Minibinder variants against 2-hydroxychromene-2-carboxylate isomerase

The target is a bacterial 2-hydroxychromene-2-carboxylate isomerase. The binding site spans several loops and adjoining helices, where charged side chains lie among tryptophans and prolines.

Target sequence: MNPDSADIYLYFNFRSPYCYLASKTMWRIFDEYRTNLIWRPLGGWDGRSPPDVAVKKLPIARQDMARFARRLGIPVNPPPKTTDPTLAGAGSLLAEEKGLLRPYIVEVMRKEWAEGQDIGVLDVILDVGSEIGLDREALAEAAQDPVRQAVLTHNWEEAEEKGAIGVPTFICEDEIFWGQDRIDFVLEYLRERRLSCI

The starting design is an 83-residue minibinder: MRKFTEEEIDRIVDTLLSNASKRTREEIKEFLYKQAAKGELSVREFARILFNSAYAPDGIGPDPERDEAVIDGVADKIREVLR

In silico complex, binder last:
Amino acid sequence: MNPDSADIYLYFNFRSPYCYLASKTMWRIFDEYRTNLIWRPLGGWDGRSPPDVAVKKLPIARQDMARFARRLGIPVNPPPKTTDPTLAGAGSLLAEEKGLLRPYIVEVMRKEWAEGQDIGVLDVILDVGSEIGLDREALAEAAQDPVRQAVLTHNWEEAEEKGAIGVPTFICEDEIFWGQDRIDFVLEYLRERRLSCI
Amino acid sequence: MRKFTEEEIDRIVDTLLSNASKRTREEIKEFLYKQAAKGELSVREFARILFNSAYAPDGIGPDPERDEAVIDGVADKIREVLR
């Protein structure tokens, strides 16, 4: 292990609008600091607020999403509310194996949240693969692979054991940073650790 | 209007949210048991509760026409499960 680097766990659900926001801003963590992404995608409906809290948060969260989208200058055209992220999550594990994780995350989230496409539809995921150079048949197999899909539910169990209560959540050592709006604090922590590479 | 039993709620959640972890499904079931215990609900009223508690992501704003259409679809699926 390089003692001058840090592992950053990222618990991420492709269904989450907060993960869409993070997918635009989080890359500084890996571009500007000596860090390793420990990729932990979730599936299904995992990583959302408990039902009684979710009902109360919805109008507030919608206002905040709009505020962040305006600040970033990015479009928001939401997917169908029944969108299932499981295929996207399982496919991301193959994308990681092939060294294509970053373009995969960025393009899946763009198709979903900028174009409003249903990423629960396999062909949407396969089109992303073709656009980034990932073999279409391999991605179809990986996205539908029950072993990879089971990794997704295991990831949420792991996250809960570490104290995460939502997504996106970044964990470095014992520090938990919950939310796309905590990325600045991740960067501050890394600076304090003297891990800057720029 | 009807009383939703815990067995019916279990079938609805396990069928419609089969891709969620068991812990997530149990959280949703517990919430729905409490809602159903308050009194009778139409299937569409139950579907709205399920929609708001499970389907609607935190950061998506209201879209009244799309939301009502989704709720109608959820209600239809509930009727199929309960058939």
């Amino acid at each position: 292990m390089n003692p001058d680097s840090a592992d950053i766990y990222l618990y991420f659900n492709f269904r989450s609008p907060y993960c869409y926001l993070a997918s635009k801003t989080m890359w500084r963590i890996f571009d500007e600091y000596r860090t390793n992404l420990i990729w932990r995608p979730l599936g299904g409906w995992d990583g959302r607020s408990p039902p009684d809290v979710a009902v109360k948060k919805l109008p507030i969260a919608r206002q905040d999403m709009a505020r962040f989208a305006r600040r970033l200058g990015i479009p928001v055209n939401p997917p169908p509310k029944t969108t299932d992220p499981t295929l996207a999550g399982a496919g991301s594990l193959l994308a990681e194996e092939k060294g294509l994780l970053r373009p995969y995350i960025v393009e899946v989230m763009r198709k979903e949240w900028a174009e409003g496409q249903d990423i629960g539809v396999l062909d949407v995921i396969l089109d992303v693969g073709s656009e980034i150079g990932l073999d279409r048949e391999a991605l179809a197999e990986a996205a539908q692979d029950p072993v990879r899909q089971a990794v997704l539910t295991h990831n949420w169990e792991e996250a809960e054991e570490k104290g995460a209560i939502g997504v996106p959540t970044f964990i470095c050592e014992d520090e938990i940073f919950w939310g796309q709006d905590r990325i600045d604090f991740v960067l501050e922590y890394l600076r304090e650790r003297r891990l800057s590479c720029i | 209007m009807r009383k939703f039993t815990e067995e019916e709620i279990d079938r609805i959640v396990d069928t419609l949210l089969s891709n969620a972890s068991k812990r997530t499904r149990e959280e949703i079931k517990e919430f729905l048991y409490k809602q159903a215990a308050k009194g009778e609900l139409s299937v569409r009223e139950f579907a709205r509760i399920l929609f708001n508690s499970a389907y609607a992501p935190d950061g998506i704003g209201p879209d009244p026409e799309r939301d009502e259409a989704v709720i109608d679809g959820v209600a239809d699926k509930i009727r199929e499960v309960l058939r």

All structures and outcomes here come from a structural model, so they are plausible predictions that no experiment has checked.

At the start, binder residues 17 to 24 gather around target Trp45 and Asp46, while helices 2 and 3 rest against target Pro51. The loop after helix 3 reaches target Arg62, Pro78 and Trp113, and helix 4 meets target Lys81. Every substitution is in the binder, and each candidate builds on the best design so far.

The first candidate carries Ala20→Ser, in the loop after helix 1, and predicted binding is much stronger. Alanine lies against target Trp45, whereas serine hydrogen-bonds to that residue's backbone. A small hydroxyl satisfying a backbone group probably explains the gain, even though binder Thr24 loses its own contact with Trp45. Ser20 is carried forward.

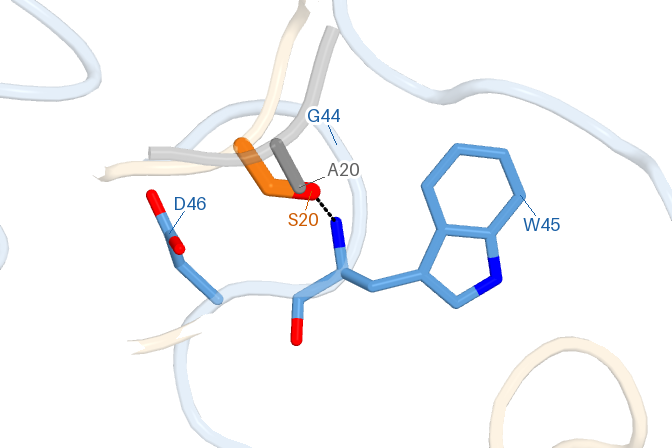
Ala20→Ser beside target Gly44, Trp45 and Asp46, with the old side chain in gray, the new one in orange and target residues in blue. These views use one predicted model apiece and draw its polar contacts as dashes; the text counts only contacts that most of the models share.

Tyr55→Met in helix 3, with Gly59→Tyr in the following loop, is predicted to weaken binding. Methionine keeps the backbone hydrogen bond to target Arg15 and the contact with Thr82, but gives up the ring's packing against Trp45. Tyr59 only grazes the target, and binder Asp58 loses its salt bridge to target Lys57. Either substitution could be responsible, and neither is kept.

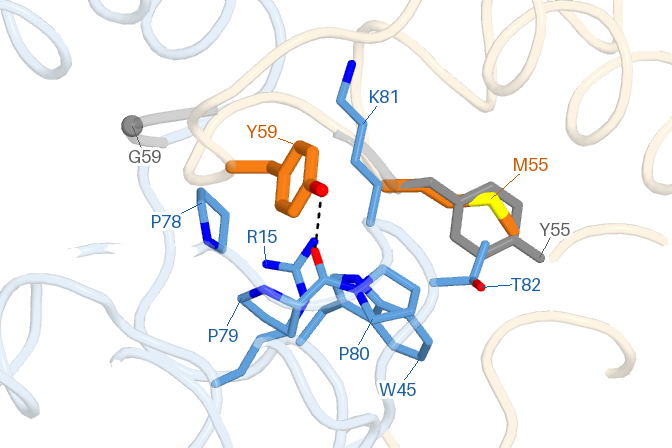
Tyr55→Met and Gly59→Tyr near target Arg15, Trp45, Pro78 and Thr82, with the old binder laid onto the new pose.

Combining Asp58→Gln in that loop with Asp67→Trp in helix 4 is predicted to be severely damaging. The aspartates pair with target Lys57 and Lys81, respectively, and the variant cannot be placed reliably on the target. Removing both negative charges opposite these lysines is a plausible cause.

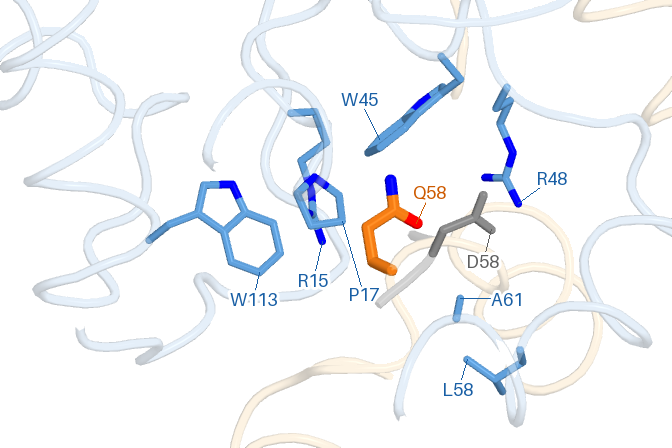
Asp58→Gln with target Arg15, Arg48, Leu58 and Trp113.

With Ile28→Val in helix 2, predicted binding is about the same. The shorter side chain still reaches target Pro51, which suggests that the extra carbon matters little. Binder Tyr55 loses its backbone hydrogen bond to target Arg15 at no evident cost. Ile28 stays.

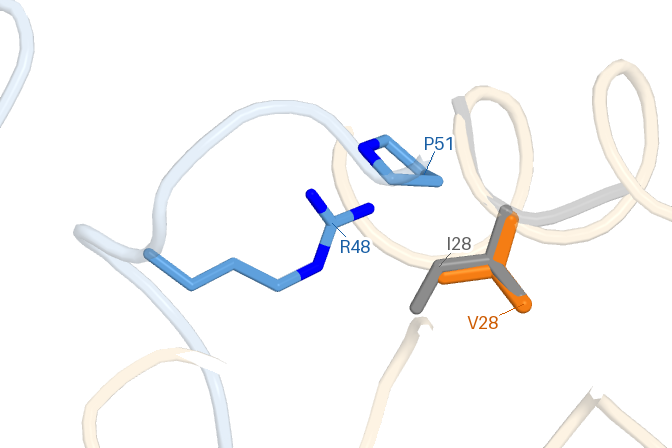
Ile28→Val next to target Arg48 and Pro51.

Ile60→Val, in the loop before helix 4, is predicted to be tolerated, without a gain. Both branched hydrophobic side chains sit against target Pro78, Lys81 and Trp113, so valine appears to do the same job. It is not adopted.

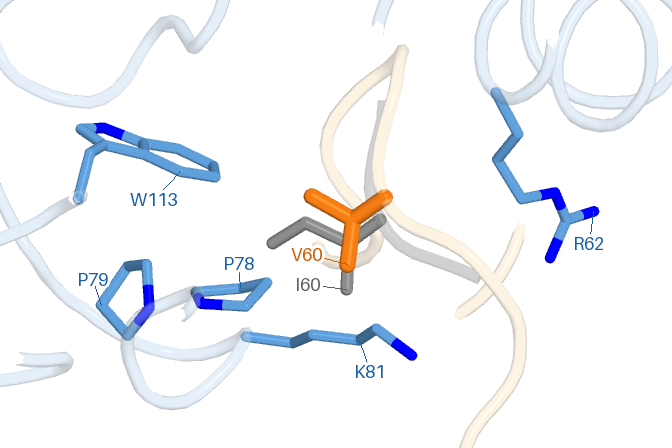
Ile60→Val among target Pro78, Lys81 and Trp113.

Asn19→Glu, in the loop after helix 1, is predicted to destabilize the complex greatly. Asparagine hydrogen-bonds to target Asp84 and touches Thr86. Glutamate touches both but makes no hydrogen bond. The likely problem is that a hydrogen-bond donor has become a negative charge beside another carboxylate. Binder Ile28 and Pro57 also lose packing, and Asn19 is retained.

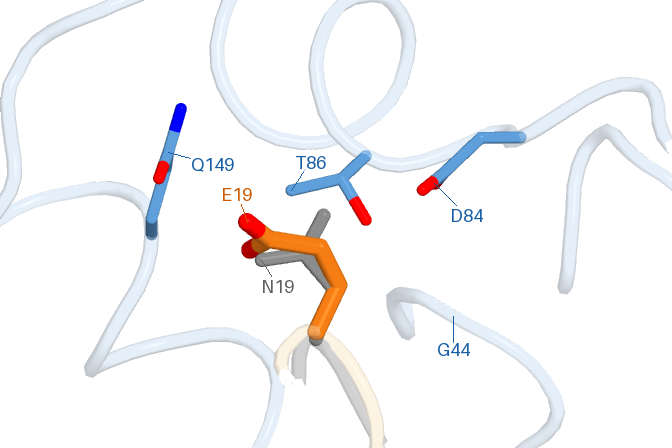
Asn19→Glu beside target Asp84 and Thr86.

The next candidate joins two loop substitutions, Ser21→Lys and Gly59→Phe, and predicted binding is far weaker. Ser21 holds target Asp46 through both side-chain and backbone hydrogen bonds, while Gly59 hardly meets the target. No dependable binding arrangement emerges. Loss of the serine hydroxyl or a ring in place of a flexible glycine could be to blame.

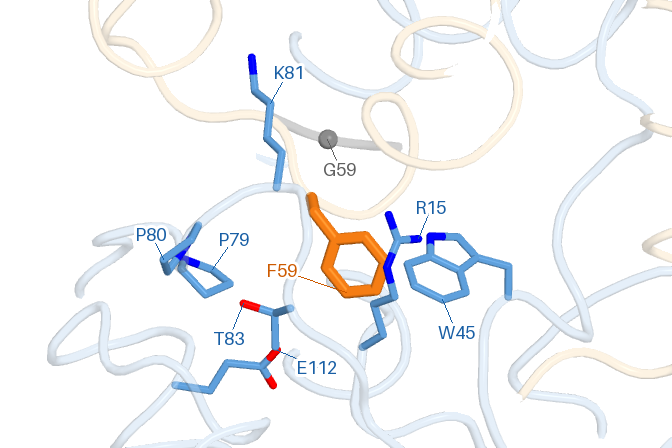
Gly59→Phe near target Arg15, Trp45 and Lys81, with the variant laid onto the earlier design's pose.

Glu27→Arg in helix 2, together with Asp67→Leu in helix 4, is predicted to weaken binding. Arginine turns a like-charge approach to target Glu160 into a salt bridge, but leucine abandons target Lys81. Backbone hydrogen bonds from binder Ala54 and Tyr55 to target Arg48 and Arg15 also disappear. The new charge pair apparently cannot offset these losses.

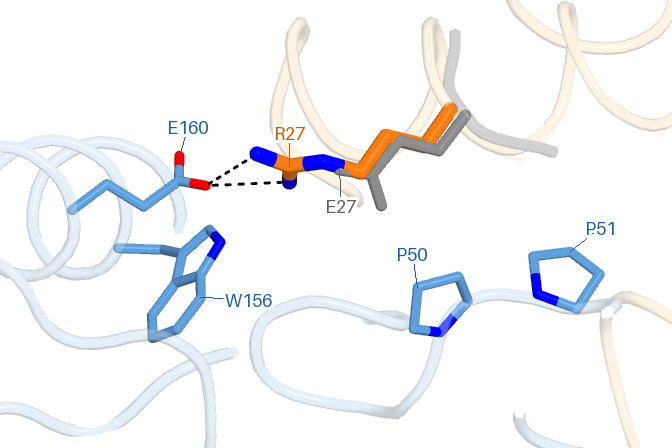
Glu27→Arg with target Pro50, Trp156 and Glu160.

For Leu17→Lys in helix 1 plus Asp67→Val in helix 4, the prediction is a greatly destabilized complex. Leu17 normally covers target Trp45, and Asp67 pairs with target Lys81. The variant's placement is too uncertain to interpret, though adding charge at a hydrophobic contact and removing it from a salt bridge could both hurt.

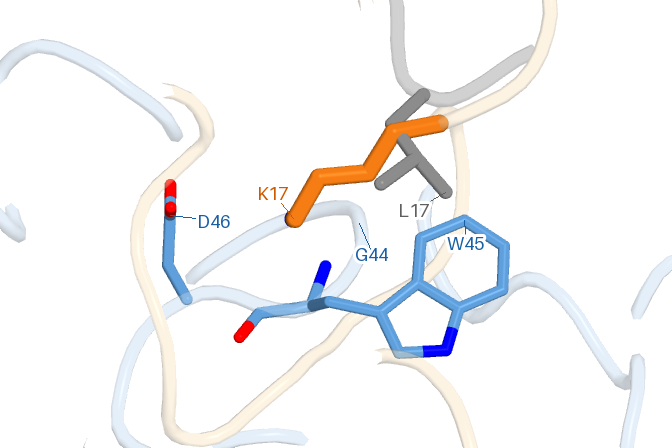
Leu17→Lys near target Trp45 and Asp46, with the variant laid onto the earlier design's pose.

The loop substitution Asp58→Gly leaves predicted binding essentially unchanged. Contact with target Tyr18 and the salt bridge to Lys57 vanish, while binder Ile60 gains contact with target Arg62. That bridge seems dispensable, which casts some suspicion on Asp67→Trp in the earlier pairing with Asp58→Gln. Asp58 remains.

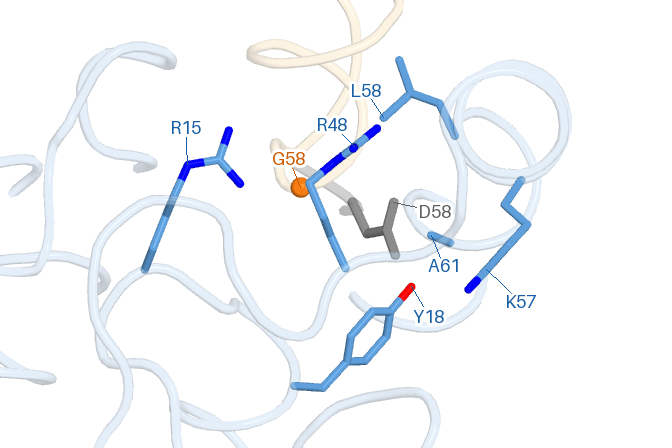
Asp58→Gly near target Arg15, Tyr18 and Lys57.

Ile60→Tyr in the loop and Arg66→Glu in helix 4 are together predicted to strengthen binding. Tyrosine keeps isoleucine's target partners, Pro78, Lys81 and Trp113. Where Arg66 only brushes the target, glutamate rests against Lys81 and hydrogen-bonds to its backbone. An acid plausibly suits this lysine's surroundings better, but neither substitution is tested alone. Both are carried forward.

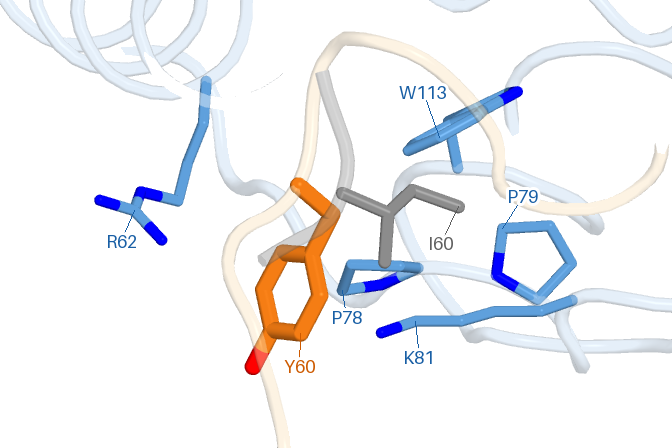
Ile60→Tyr among target Pro78, Lys81 and Trp113.

Pro62→Asp in the loop, with Val70→Glu in helix 4, is predicted to stabilize the complex. Asp62 largely gives up proline's contact with target Arg62. Valine scarcely reaches target Thr82, but the longer glutamate lies along Pro80, Lys81 and Thr82, hydrogen-bonding to the backbone of the latter two and to the threonine hydroxyl. This network may drive the gain, although binder Glu66 loses its bond to the Lys81 backbone. The pair joins the best design so far.

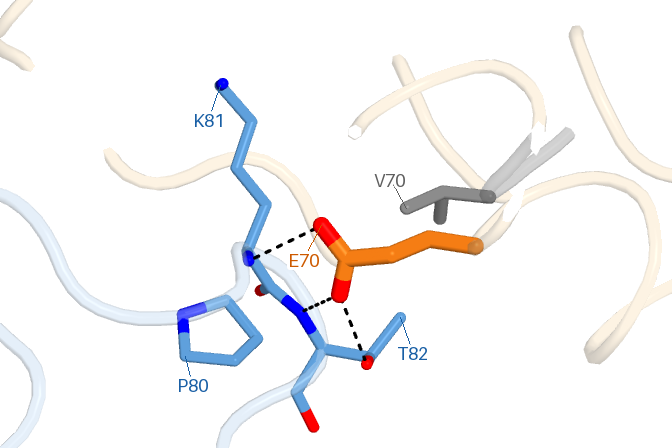
Val70→Glu alongside target Pro80, Lys81 and Thr82.

Predicted binding is much weaker with Arg23→Pro and Phe31→Val, both in helix 2. Arg23 forms a salt bridge with target Glu160, and Phe31 covers target Pro51 and Asp52. The variant has no well-defined position on the target. Proline may disturb the helix, and valine may be too short to replace the ring.

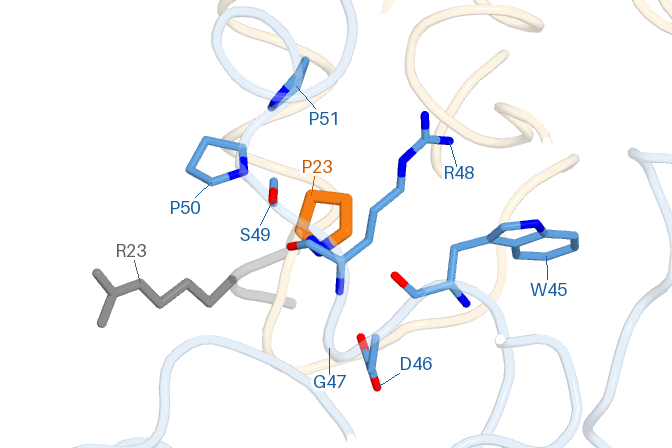
Arg23→Pro near target Trp45 through Pro51, with the variant laid onto the earlier design's pose.

Pro57→Thr, just after helix 3, is predicted to be neutral. Packing against target Lys81 gives way to a hydrogen bond with target Arg15, apparently an even trade. Pro57 is kept.

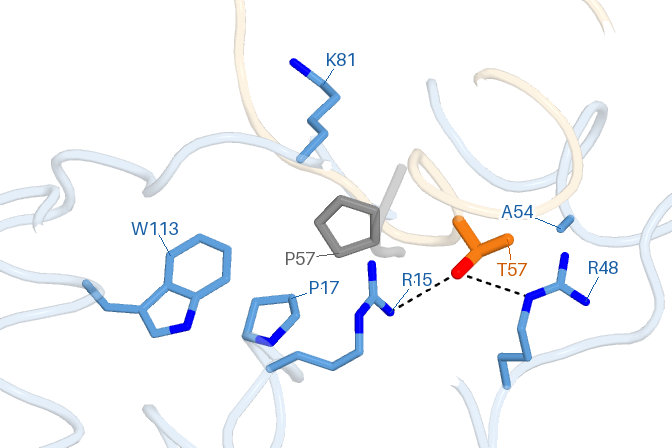
Pro57→Thr with target Arg15, Arg48 and Lys81.

Glu27→Lys in helix 2 and Ser53→Pro in helix 3 are jointly predicted to be damaging. Lysine pairs with target Glu160, and proline extends serine's contact with target Pro51 to Ala54 and Val55. However, the binder shifts, gaining contacts with target Trp45 while losing backbone hydrogen bonds to Arg48 and Arg15. Both candidates with a positive residue at position 27 lose these bonds, though each has a second substitution that clouds the cause.

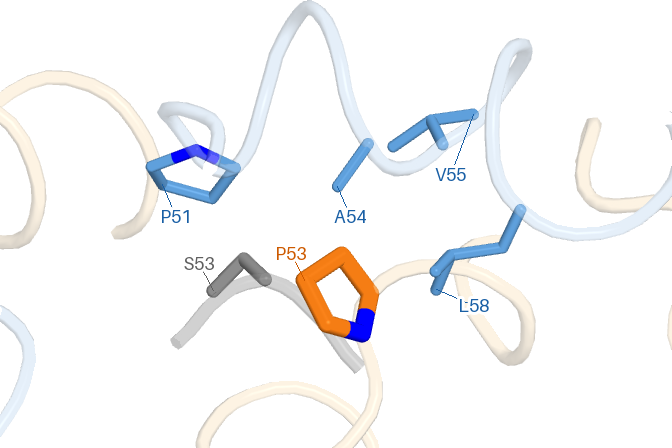
Ser53→Pro beside target Pro51, Ala54 and Val55.

Within helix 3, Ser53→Lys plus Ala56→Asp is predicted to weaken binding sharply. Position 53 moves from target Pro51 to Val55, and position 56 trades a backbone hydrogen bond to target Arg48 for a salt bridge with Lys81. Binder Ile28 and Phe31 lose contact with target Pro51 and Asp52, respectively. The larger, charged side chains may disrupt the close fit here.

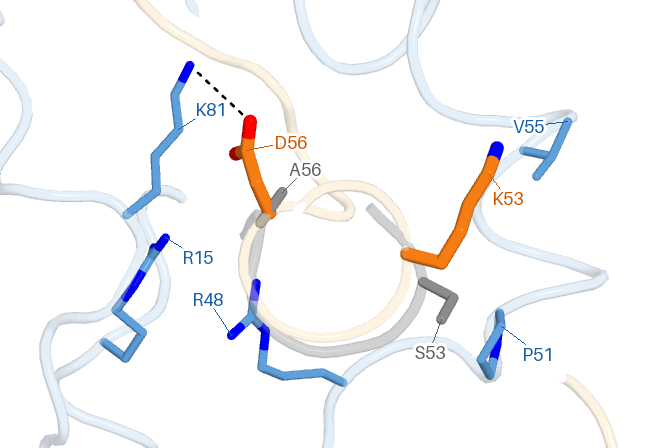
Ser53→Lys and Ala56→Asp with target Arg48, Pro51, Val55 and Lys81.

On its own, Asp67→Tyr in helix 4 is predicted to destabilize the complex. The salt bridge to target Lys81 disappears, tyrosine finds no lasting partner, and binder Glu70 loses packing against target Thr82. This is the most direct evidence that the negative charge matters, and it agrees with the three paired substitutions at this position. Asp67 stays.

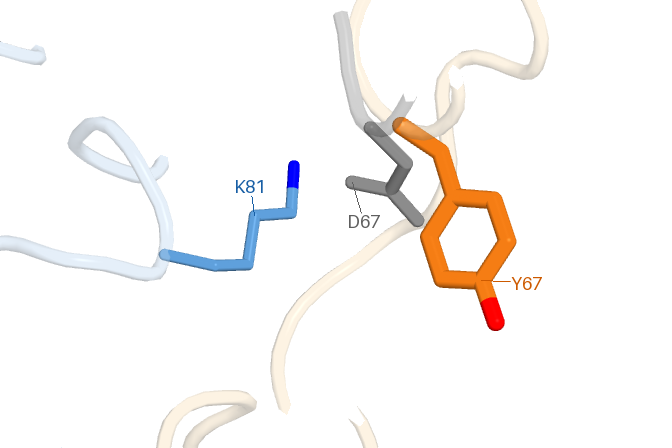
Asp67→Tyr beside target Lys81.

Arg23→Ser in helix 2, combined with the loop reversion Tyr60→Ile, is predicted to be advantageous. Serine replaces the salt bridge to target Glu160 with a hydrogen bond. Isoleucine keeps tyrosine's contacts with target Pro78 and Trp113, adds Pro17, Arg62 and Met65, and makes a backbone hydrogen bond to Arg62. Binder Glu27 also leaves the like-charged Glu160 to pair with target Arg48. Fuller packing and better charge matching may both contribute, and both substitutions are kept.

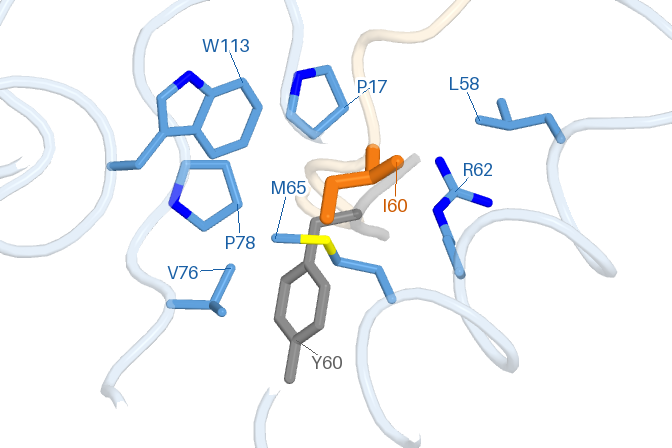
Tyr60→Ile among target Pro17, Arg62, Met65, Pro78 and Trp113.

This candidate is the best overall, with predicted binding much stronger than at the start. It carries Ala20→Ser, Arg23→Ser, Pro62→Asp, Arg66→Glu and Val70→Glu.

Final sequence: MRKFTEEEIDRIVDTLLSNSSKSTREEIKEFLYKQAAKGELSVREFARILFNSAYAPDGIGDDPEEDEAEIDGVADKIREVLR

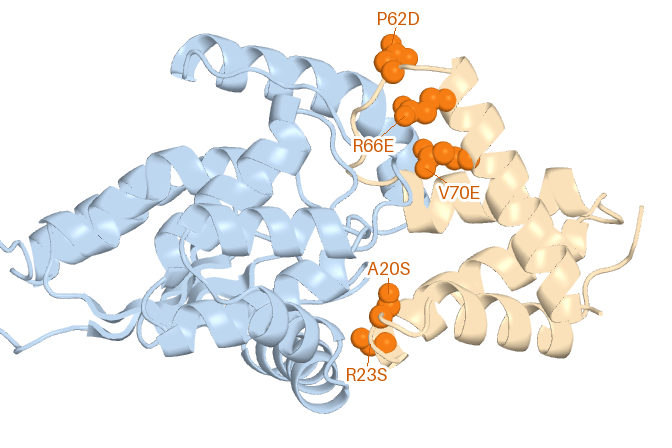
The whole final complex, with the target in pale blue, the binder in pale orange and side chains that differ from the start as orange spheres.

The predictions favor compact hydrogen-bonding side chains after binder helix 1: Asn19 for target Asp84, Ser20 for the Trp45 backbone and probably Ser21 for Asp46. They also favor acids on helix 4, with Asp67 opposite target Lys81 and, on paired evidence, glutamate at positions 66 and 70. Isoleucine or valine serves at binder positions 28 and 60, while Leu17, Phe31 and Tyr55 appear worth keeping against target Trp45 and Pro51. Binder positions 57 and 58 allow some change.

The predictions argue against glutamate at binder position 19 and a hydrophobic residue at 67. Less certainly, they disfavor rings at 59, positive charge at 27, and proline or added charges at the tested positions of helix 3. A new salt bridge seems to offer little when the backbone hydrogen bonds and packing around it are lost.